Q: The target is human PHD finger protein 3, specifically its TFIIS central domain: IRQSVRHSLKDILMKRLTDSNLKVPEEKAAKVATKIEKELFSFFRDTDAKYKNKYRSLMFNLKDPKNNILFKKVLKGEVTPDHLIRMSPEELASKELAAWRRRENRHTIEMIEKEQREVE
The starting binder is an antibody Fv: VH: QVQLVQSGAEVKKPGSSVKVSCKASGYTSIHYLFSWVRQAPGQGLEYLGIIYLSRITTNYNEKFKGRVTITADKSTSTAYMELSSLRSEDTAVYYCARFPHPYFPGEPDVMVWGQGTMVTVSS VL: DVVMTQSPLSLPVTLGQPASISCRSSQSDLYSGGYSSYYWFQQRPGQSPRRLIYETFFLDSGVPDRFSGSGSGTDFTLKISRVEAEDVGVYYCMQSPELLWTFGQGTKLEIK

Structure prediction before any mutation:
């Protein structure tokens, strides 16, 4: 599991670096990917459901083509691996995705409140 | 422990329509999706479309667009798939599956399948 | 349009021996138009499909550890380290770009 996670993180960071105009050495993608996975394992102490769920959250946001900020900060060192694995889904998300999620949460609350009033 | 219970087998004539139901028993969230898949006898799995309960929004496999309609009733946690203008090649087992919206991170990644509904189209 | 190509389509295996099923996608899991992920499903005779693997290499709950998934880019593999009688069935790979599910053709695993 851990080696597969490291390779997958390296692959996405390398792709985003190659597709961008960032002036960061290619070998940094591999180093950062390894550090991210080491911090992730150190935080959870296992490759359990929590480890897997955080990995999925990180990969989702690193793969998101509308998220042009996160991968750059990670590759530049402005977001450290230690910090990255502690970021919330809101903090990881693009502005567009975060806004969509807030709108969906508001809609959900409104529908629950409407249904409660109709039952009462 | 969510279970998906589908409606019973159907025998239909060509040109008619069929509507299959899929009811979730137990906890489900409006941030979950219901997907519909079919399998003709001896054949592989084929995706039909999906519905997002929060907004009652749908996305369909283009092959079936115009013939398939997916709906849902949030109050009963039930999704429906209707296929119109039936042909003999639509004979298949129809499955529903429920899973969390991948863009909404509040739900555990658990996928549940219904038992399947046999639809036979014959003259 | 994504195309998933499985190989082999028929896989007779002796009990206790390893099995390997390959899947190639016309679209990389590093797809730039949105999030995409890879899955493996098992369908035993007369049953509904069951998810075995999500996110390319994570086993789903209750799946024995003799199953493993690997791959990246366009080439993906499901392995069974030692085939048991209960493994008989059809195996499907699947990719889900933008929630559009595309299945491979299926691989029928049989005991010799």
What is the site like?

A: It is mostly helical. The heavy chain sits around W100 and E104, the light chain around S4, Y55 and K63. Binder residues carry H: or L:, target residues have no prefix, and numbering is sequential along each chain. All structures and outcomes here are computed, not measured.

Q: Does G to Y at position H:106, with F to I at L:57, sacrifice binding strength?

A: No, predicted strength is preserved, and the start remains our template, the best design so far. H:Y106 adds a hydrogen bond to E90, while L:I57 keeps S4 but loses V5, S8 and Y55. Gain and loss may cancel.

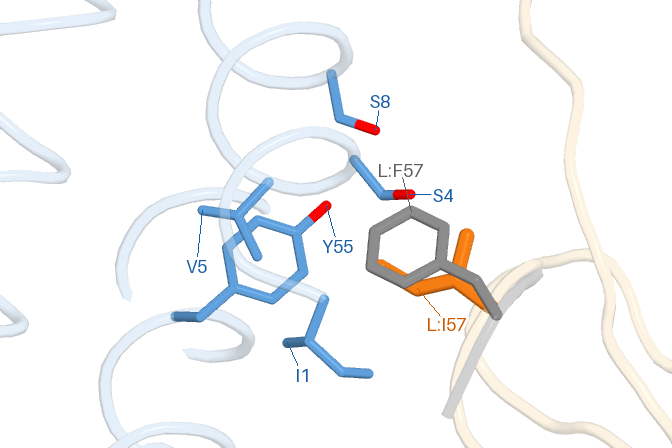
F to I at L:57 near S4, V5 and Y55, with the old side chain gray, the new orange and target residues blue. Dashes in these pictures mark polar contacts in a single prediction; the text goes by what most predictions agree on, which may be fewer bonds.

Q: How would you classify S to L at H:54 with D to N at H:109: enhancing, neutral or detrimental?

A: Detrimental to predicted affinity. Leucine loses serine's hydrogen bond to E104, and uncharged asparagine loses the salt bridge to R56. Either could be responsible.

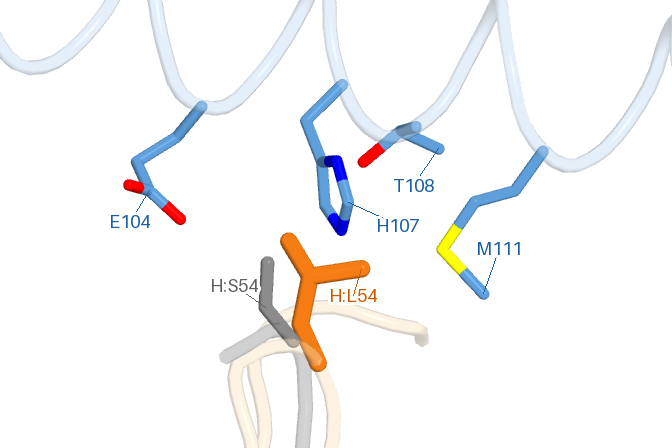
S to L at H:54, near E104 and H107.

Q: Is the binder worse than the template after P to E at H:105 and F to T at L:57?

A: Yes, it is predicted to bind far worse. H:E105 gains a salt bridge to R101, but the small threonine only grazes S4 and Y55, and packing against R56 thins elsewhere. The losses seem to dominate.

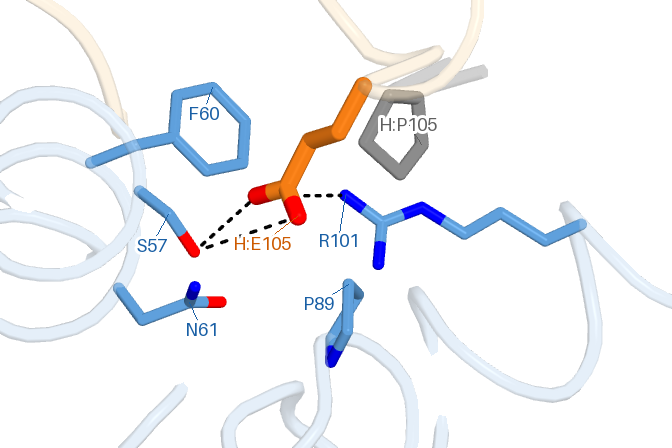
P to E at H:105, near S57, P89 and R101.

Q: Would G to Y at H:106 alone hurt how the binder sticks?

A: No, it is predicted to help, and this variant becomes the template. Glycine has no stable contact, whereas tyrosine lies against E90 and R101 and hydrogen-bonds to E90. Its ring and hydroxyl probably suit these long, charged side chains.

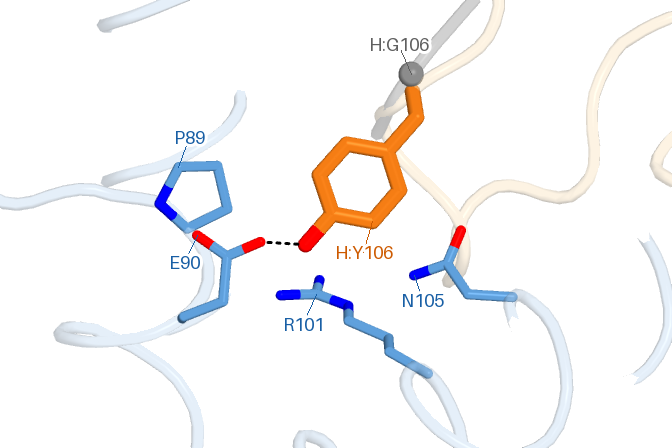
G to Y at H:106, near E90 and R101.

Q: Does L to W at L:59 sacrifice strength?

A: Yes, predicted strength falls sharply. Leucine only brushes K52. Tryptophan reaches I1, S4 and Y55, but the binder shifts and H:Y52 leaves W100. The bulky ring may fit only by disturbing the wider interface.

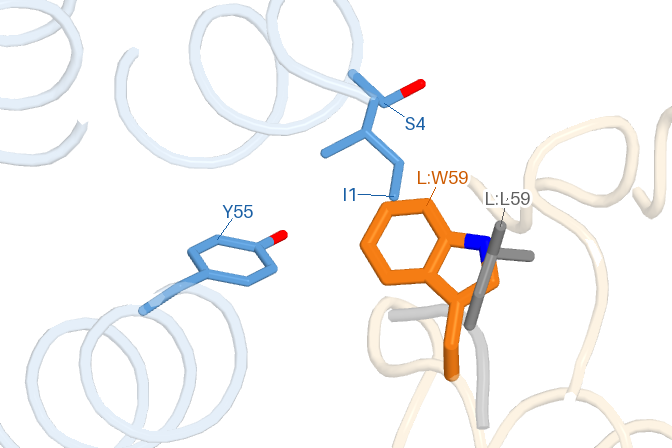
L to W at L:59 near I1, S4 and Y55, with the old binder overlaid on the new pose.

Q: How would you classify F to E at H:99, F to I at L:57 and L to S at L:100?

A: Neutral in the prediction, so the template stays. Neither H:99 nor L:100 steadily touches the target, before or after. L:I57 loses V5 and Y55, perhaps offset by a new salt bridge from L:E55 to K63.

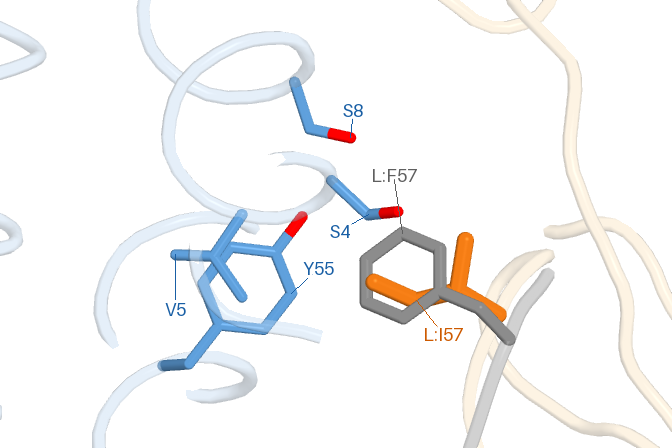
F to I at L:57, near S4, V5 and Y55.

Q: Is binding worse after F to E at H:99, T to G at L:56 and F to I at L:57?

A: Yes, it is predicted to be far worse. The binder cannot be placed reliably, so contacts offer no explanation. Relative to the previous variant, this one has glycine at L:56 and retains L:L100.

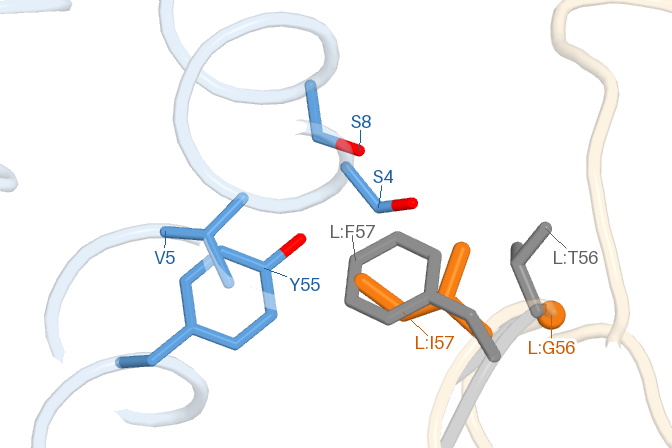
F to I at L:57 and T to G at L:56, with S4, V5 and Y55.

Q: Would Y to H at H:52, Y to R at L:35 and Y to D at L:54 hurt?

A: Yes, they are predicted to hurt. L:R35 forms a salt bridge with D64, as does L:D54 with K52 and R56. However, H:H52 loses tyrosine's packing and hydrogen bond with E104, and H:H31 lets go of E104 and T108. The new charge pairs apparently cannot compensate.

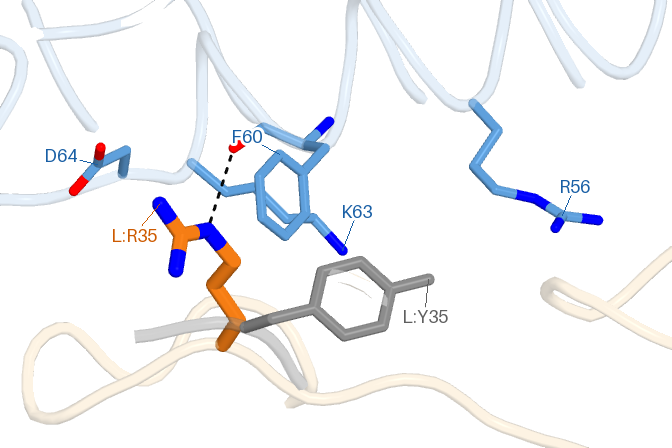
Y to R at L:35, near F60, K63 and D64.

Q: Do G to Y at L:33, F to I at L:57 and F to L at L:58 sacrifice strength?

A: No, predicted strength improves slightly, making this the template. L:I57 holds S4, V5 and Y55 here, L:L58 keeps only K52 and Y55, and L:Y33 has no lasting contact. Polar links appear elsewhere, including L:E55 to K63 and L:S72 to D11, but no single change can take credit.

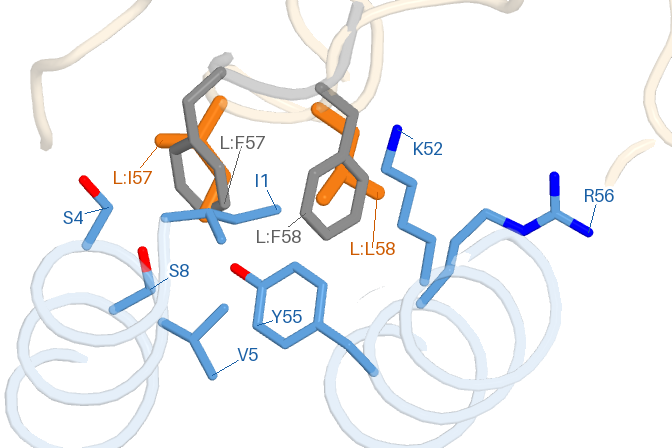
F to I at L:57 and F to L at L:58, near V5, K52 and Y55.

Q: Is Y to L at L:38 with T to G at L:56 enhancing, neutral or detrimental?

A: Slightly enhancing, as modelled, and both carry forward. Neither position engages the target before or after, yet L:L30 now rests against D11 and I12, suggesting an indirect effect on loop shape. Glycine at L:56 is evidently tolerated in this setting.

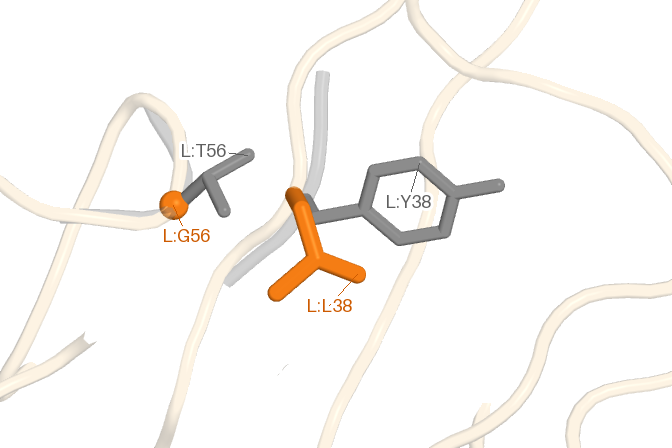
Y to L at L:38 and T to G at L:56, with no target residue close enough to show.

Q: Is the binder worse after Y to E at L:31?

A: No, predicted binding is about the same, and the template stays. Tyrosine touches K15, R16, D19 and P65, glutamate only K15, so that broad contact seems dispensable.

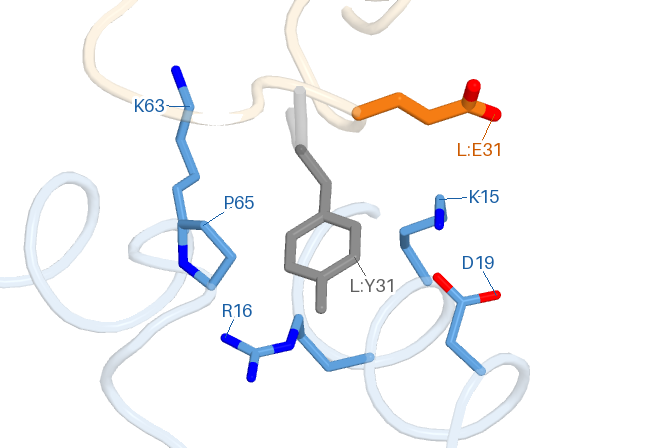
Y to E at L:31, near K15, R16 and D19.

Q: Would Y to E at L:31 hurt alongside I to F at L:57?

A: No, no real effect is expected, and neither is kept. L:E31 trades tyrosine's wider packing for a salt bridge with K15, and L:F57 adds I1 and S8. Lost salt bridges to K63 may balance these gains.

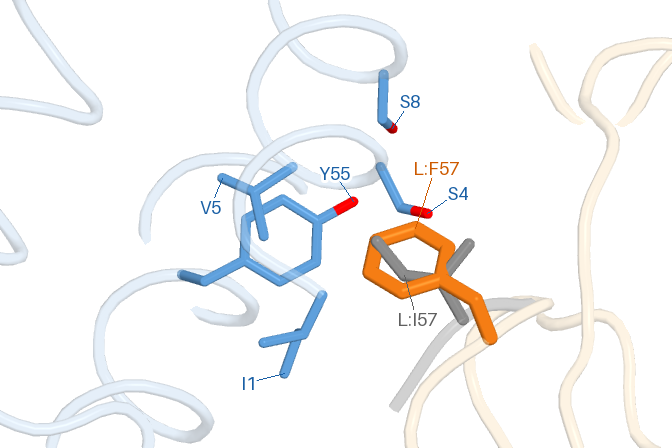
I to F at L:57, near I1, S8 and Y55.

Q: Does Y to M at H:52 with L to D at L:30 sacrifice strength?

A: Yes, predicted strength drops. Methionine, lacking the ring and hydroxyl, leaves W100 and scarcely reaches E104. L:D30 exchanges packing against D11 and I12 for a salt bridge with K15. Their effects cannot be separated here.

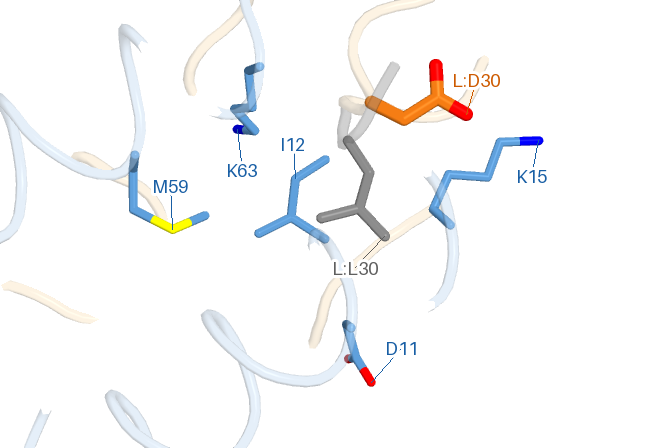
L to D at L:30, near D11, I12 and K15.

Q: How would you classify D to Y at L:29?

A: Slightly detrimental to computed affinity. Aspartate holds K63 through a salt bridge and a backbone hydrogen bond, while tyrosine merely leans against it. A negative charge probably suits that lysine better.

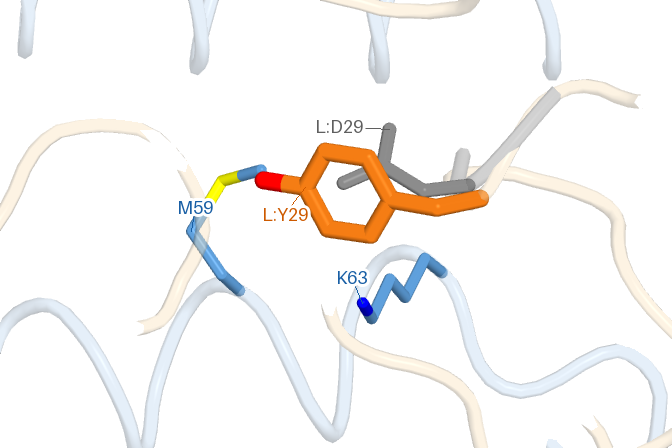
D to Y at L:29, near M59 and K63.

Q: Is binding worse after L to E at L:30, Y to D at L:31 and E to V at L:55?

A: Yes, far worse in the prediction. L:E30 leaves D11 and I12, L:D31 finds no steady partner, and L:V55 touches R56 but cannot pair with K63. Acids crowded near D11 and D19 may be repelled, though H:Y52 also loses its hydrogen bond to E104.

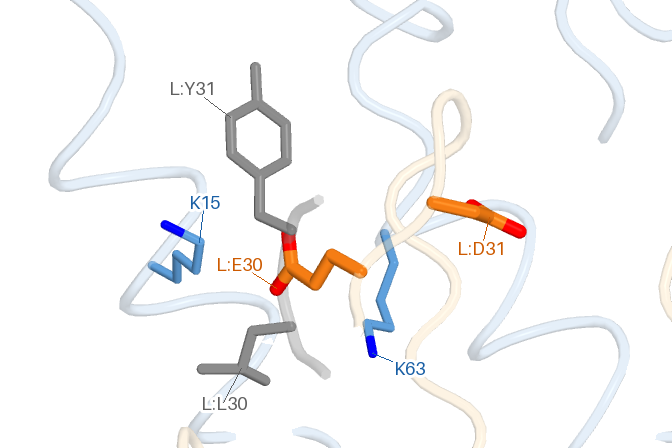
Y to D at L:31 and L to E at L:30 with K15 and K63, the old binder overlaid on the new pose.

Q: Would S to N at H:54, Y to R at H:103 and I to F at L:57 hurt?

A: No, little effect is predicted, so the template stands. Asparagine preserves serine's hydrogen bonds to E104 and H107. Arginine loses F60 but keeps L97, W100 and the backbone bond to R101, adding a salt bridge with E96. L:F57 again adds I1 and S8.

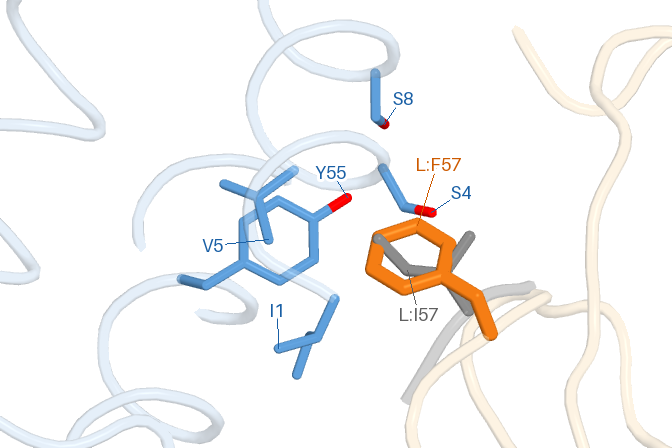
I to F at L:57, near I1, S4 and S8.

Q: Does L to N at L:30 sacrifice strength?

A: No, modelled strength is preserved, and the template keeps leucine. Asparagine retains I12 and swaps D11 for K15, so an uncharged side chain of similar size seems sufficient.

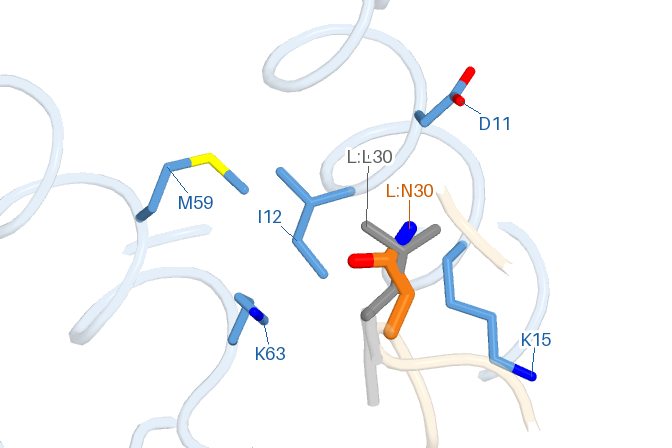
L to N at L:30, near D11, I12 and K15.

Q: How would you classify H to N at H:31 with Y to R at H:103?

A: Strongly detrimental, by prediction. In the template, H:H31 contacts E104 and T108, and H:Y103 lies against F60, L97 and W100. This variant has no trustworthy pose for comparison. The earlier tolerance of H:R103 casts suspicion on H:N31 or the pairing, without proving either.

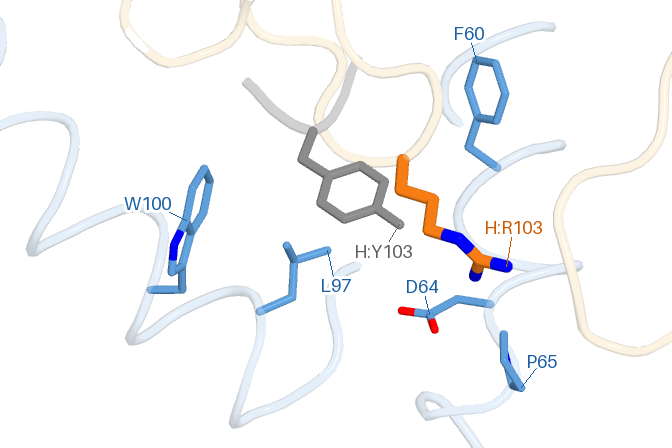
Y to R at H:103, with F60, L97 and W100.

Q: Which design is best overall?

A: The template carrying G to Y at H:106, G to Y at L:33, Y to L at L:38, T to G at L:56, F to I at L:57 and F to L at L:58. It is predicted to bind far better than the start, with a confidently modelled interface.
Its sequence is: VH: QVQLVQSGAEVKKPGSSVKVSCKASGYTSIHYLFSWVRQAPGQGLEYLGIIYLSRITTNYNEKFKGRVTITADKSTSTAYMELSSLRSEDTAVYYCARFPHPYFPYEPDVMVWGQGTMVTVSS VL: DVVMTQSPLSLPVTLGQPASISCRSSQSDLYSYGYSSLYWFQQRPGQSPRRLIYEGILLDSGVPDRFSGSGSGTDFTLKISRVEAEDVGVYYCMQSPELLWTFGQGTKLEIK

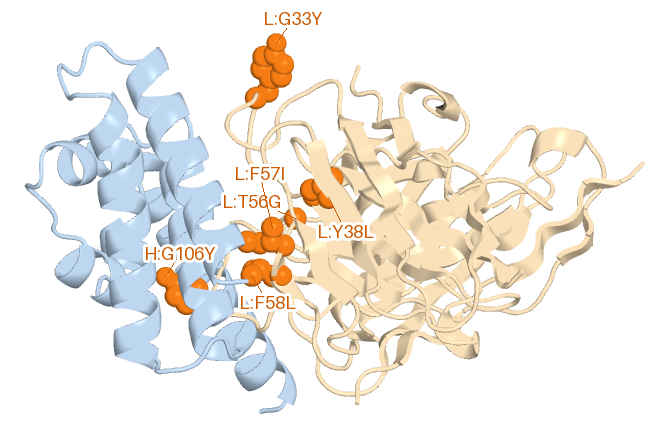
The final complex, with the target pale blue, the binder pale orange and side chains that differ from the start as orange spheres.

Q: What does this target want from a binder?

A: The predictions favor rings and hydrogen bonds along the helix from W100 to T108: H:H31, H:Y52, H:F104 and a small polar residue at H:54, with tyrosine or possibly arginine at H:103. Tyrosine at H:106, reaching E90, is the one gain traced to a single change.

They also favor acids facing the basic residues, H:D109 at R56 and L:D29 and L:E55 at K63, along with an uncharged residue at L:30 and hydrophobic ones, not necessarily aromatic, at L:57 and L:58.

They disfavor tryptophan at L:59 and, on evidence from combined changes, replacing H:Y52 or H:H31, threonine at L:57, and acids at L:30. New salt bridges do not reliably make up for lost packing and hydrogen bonds.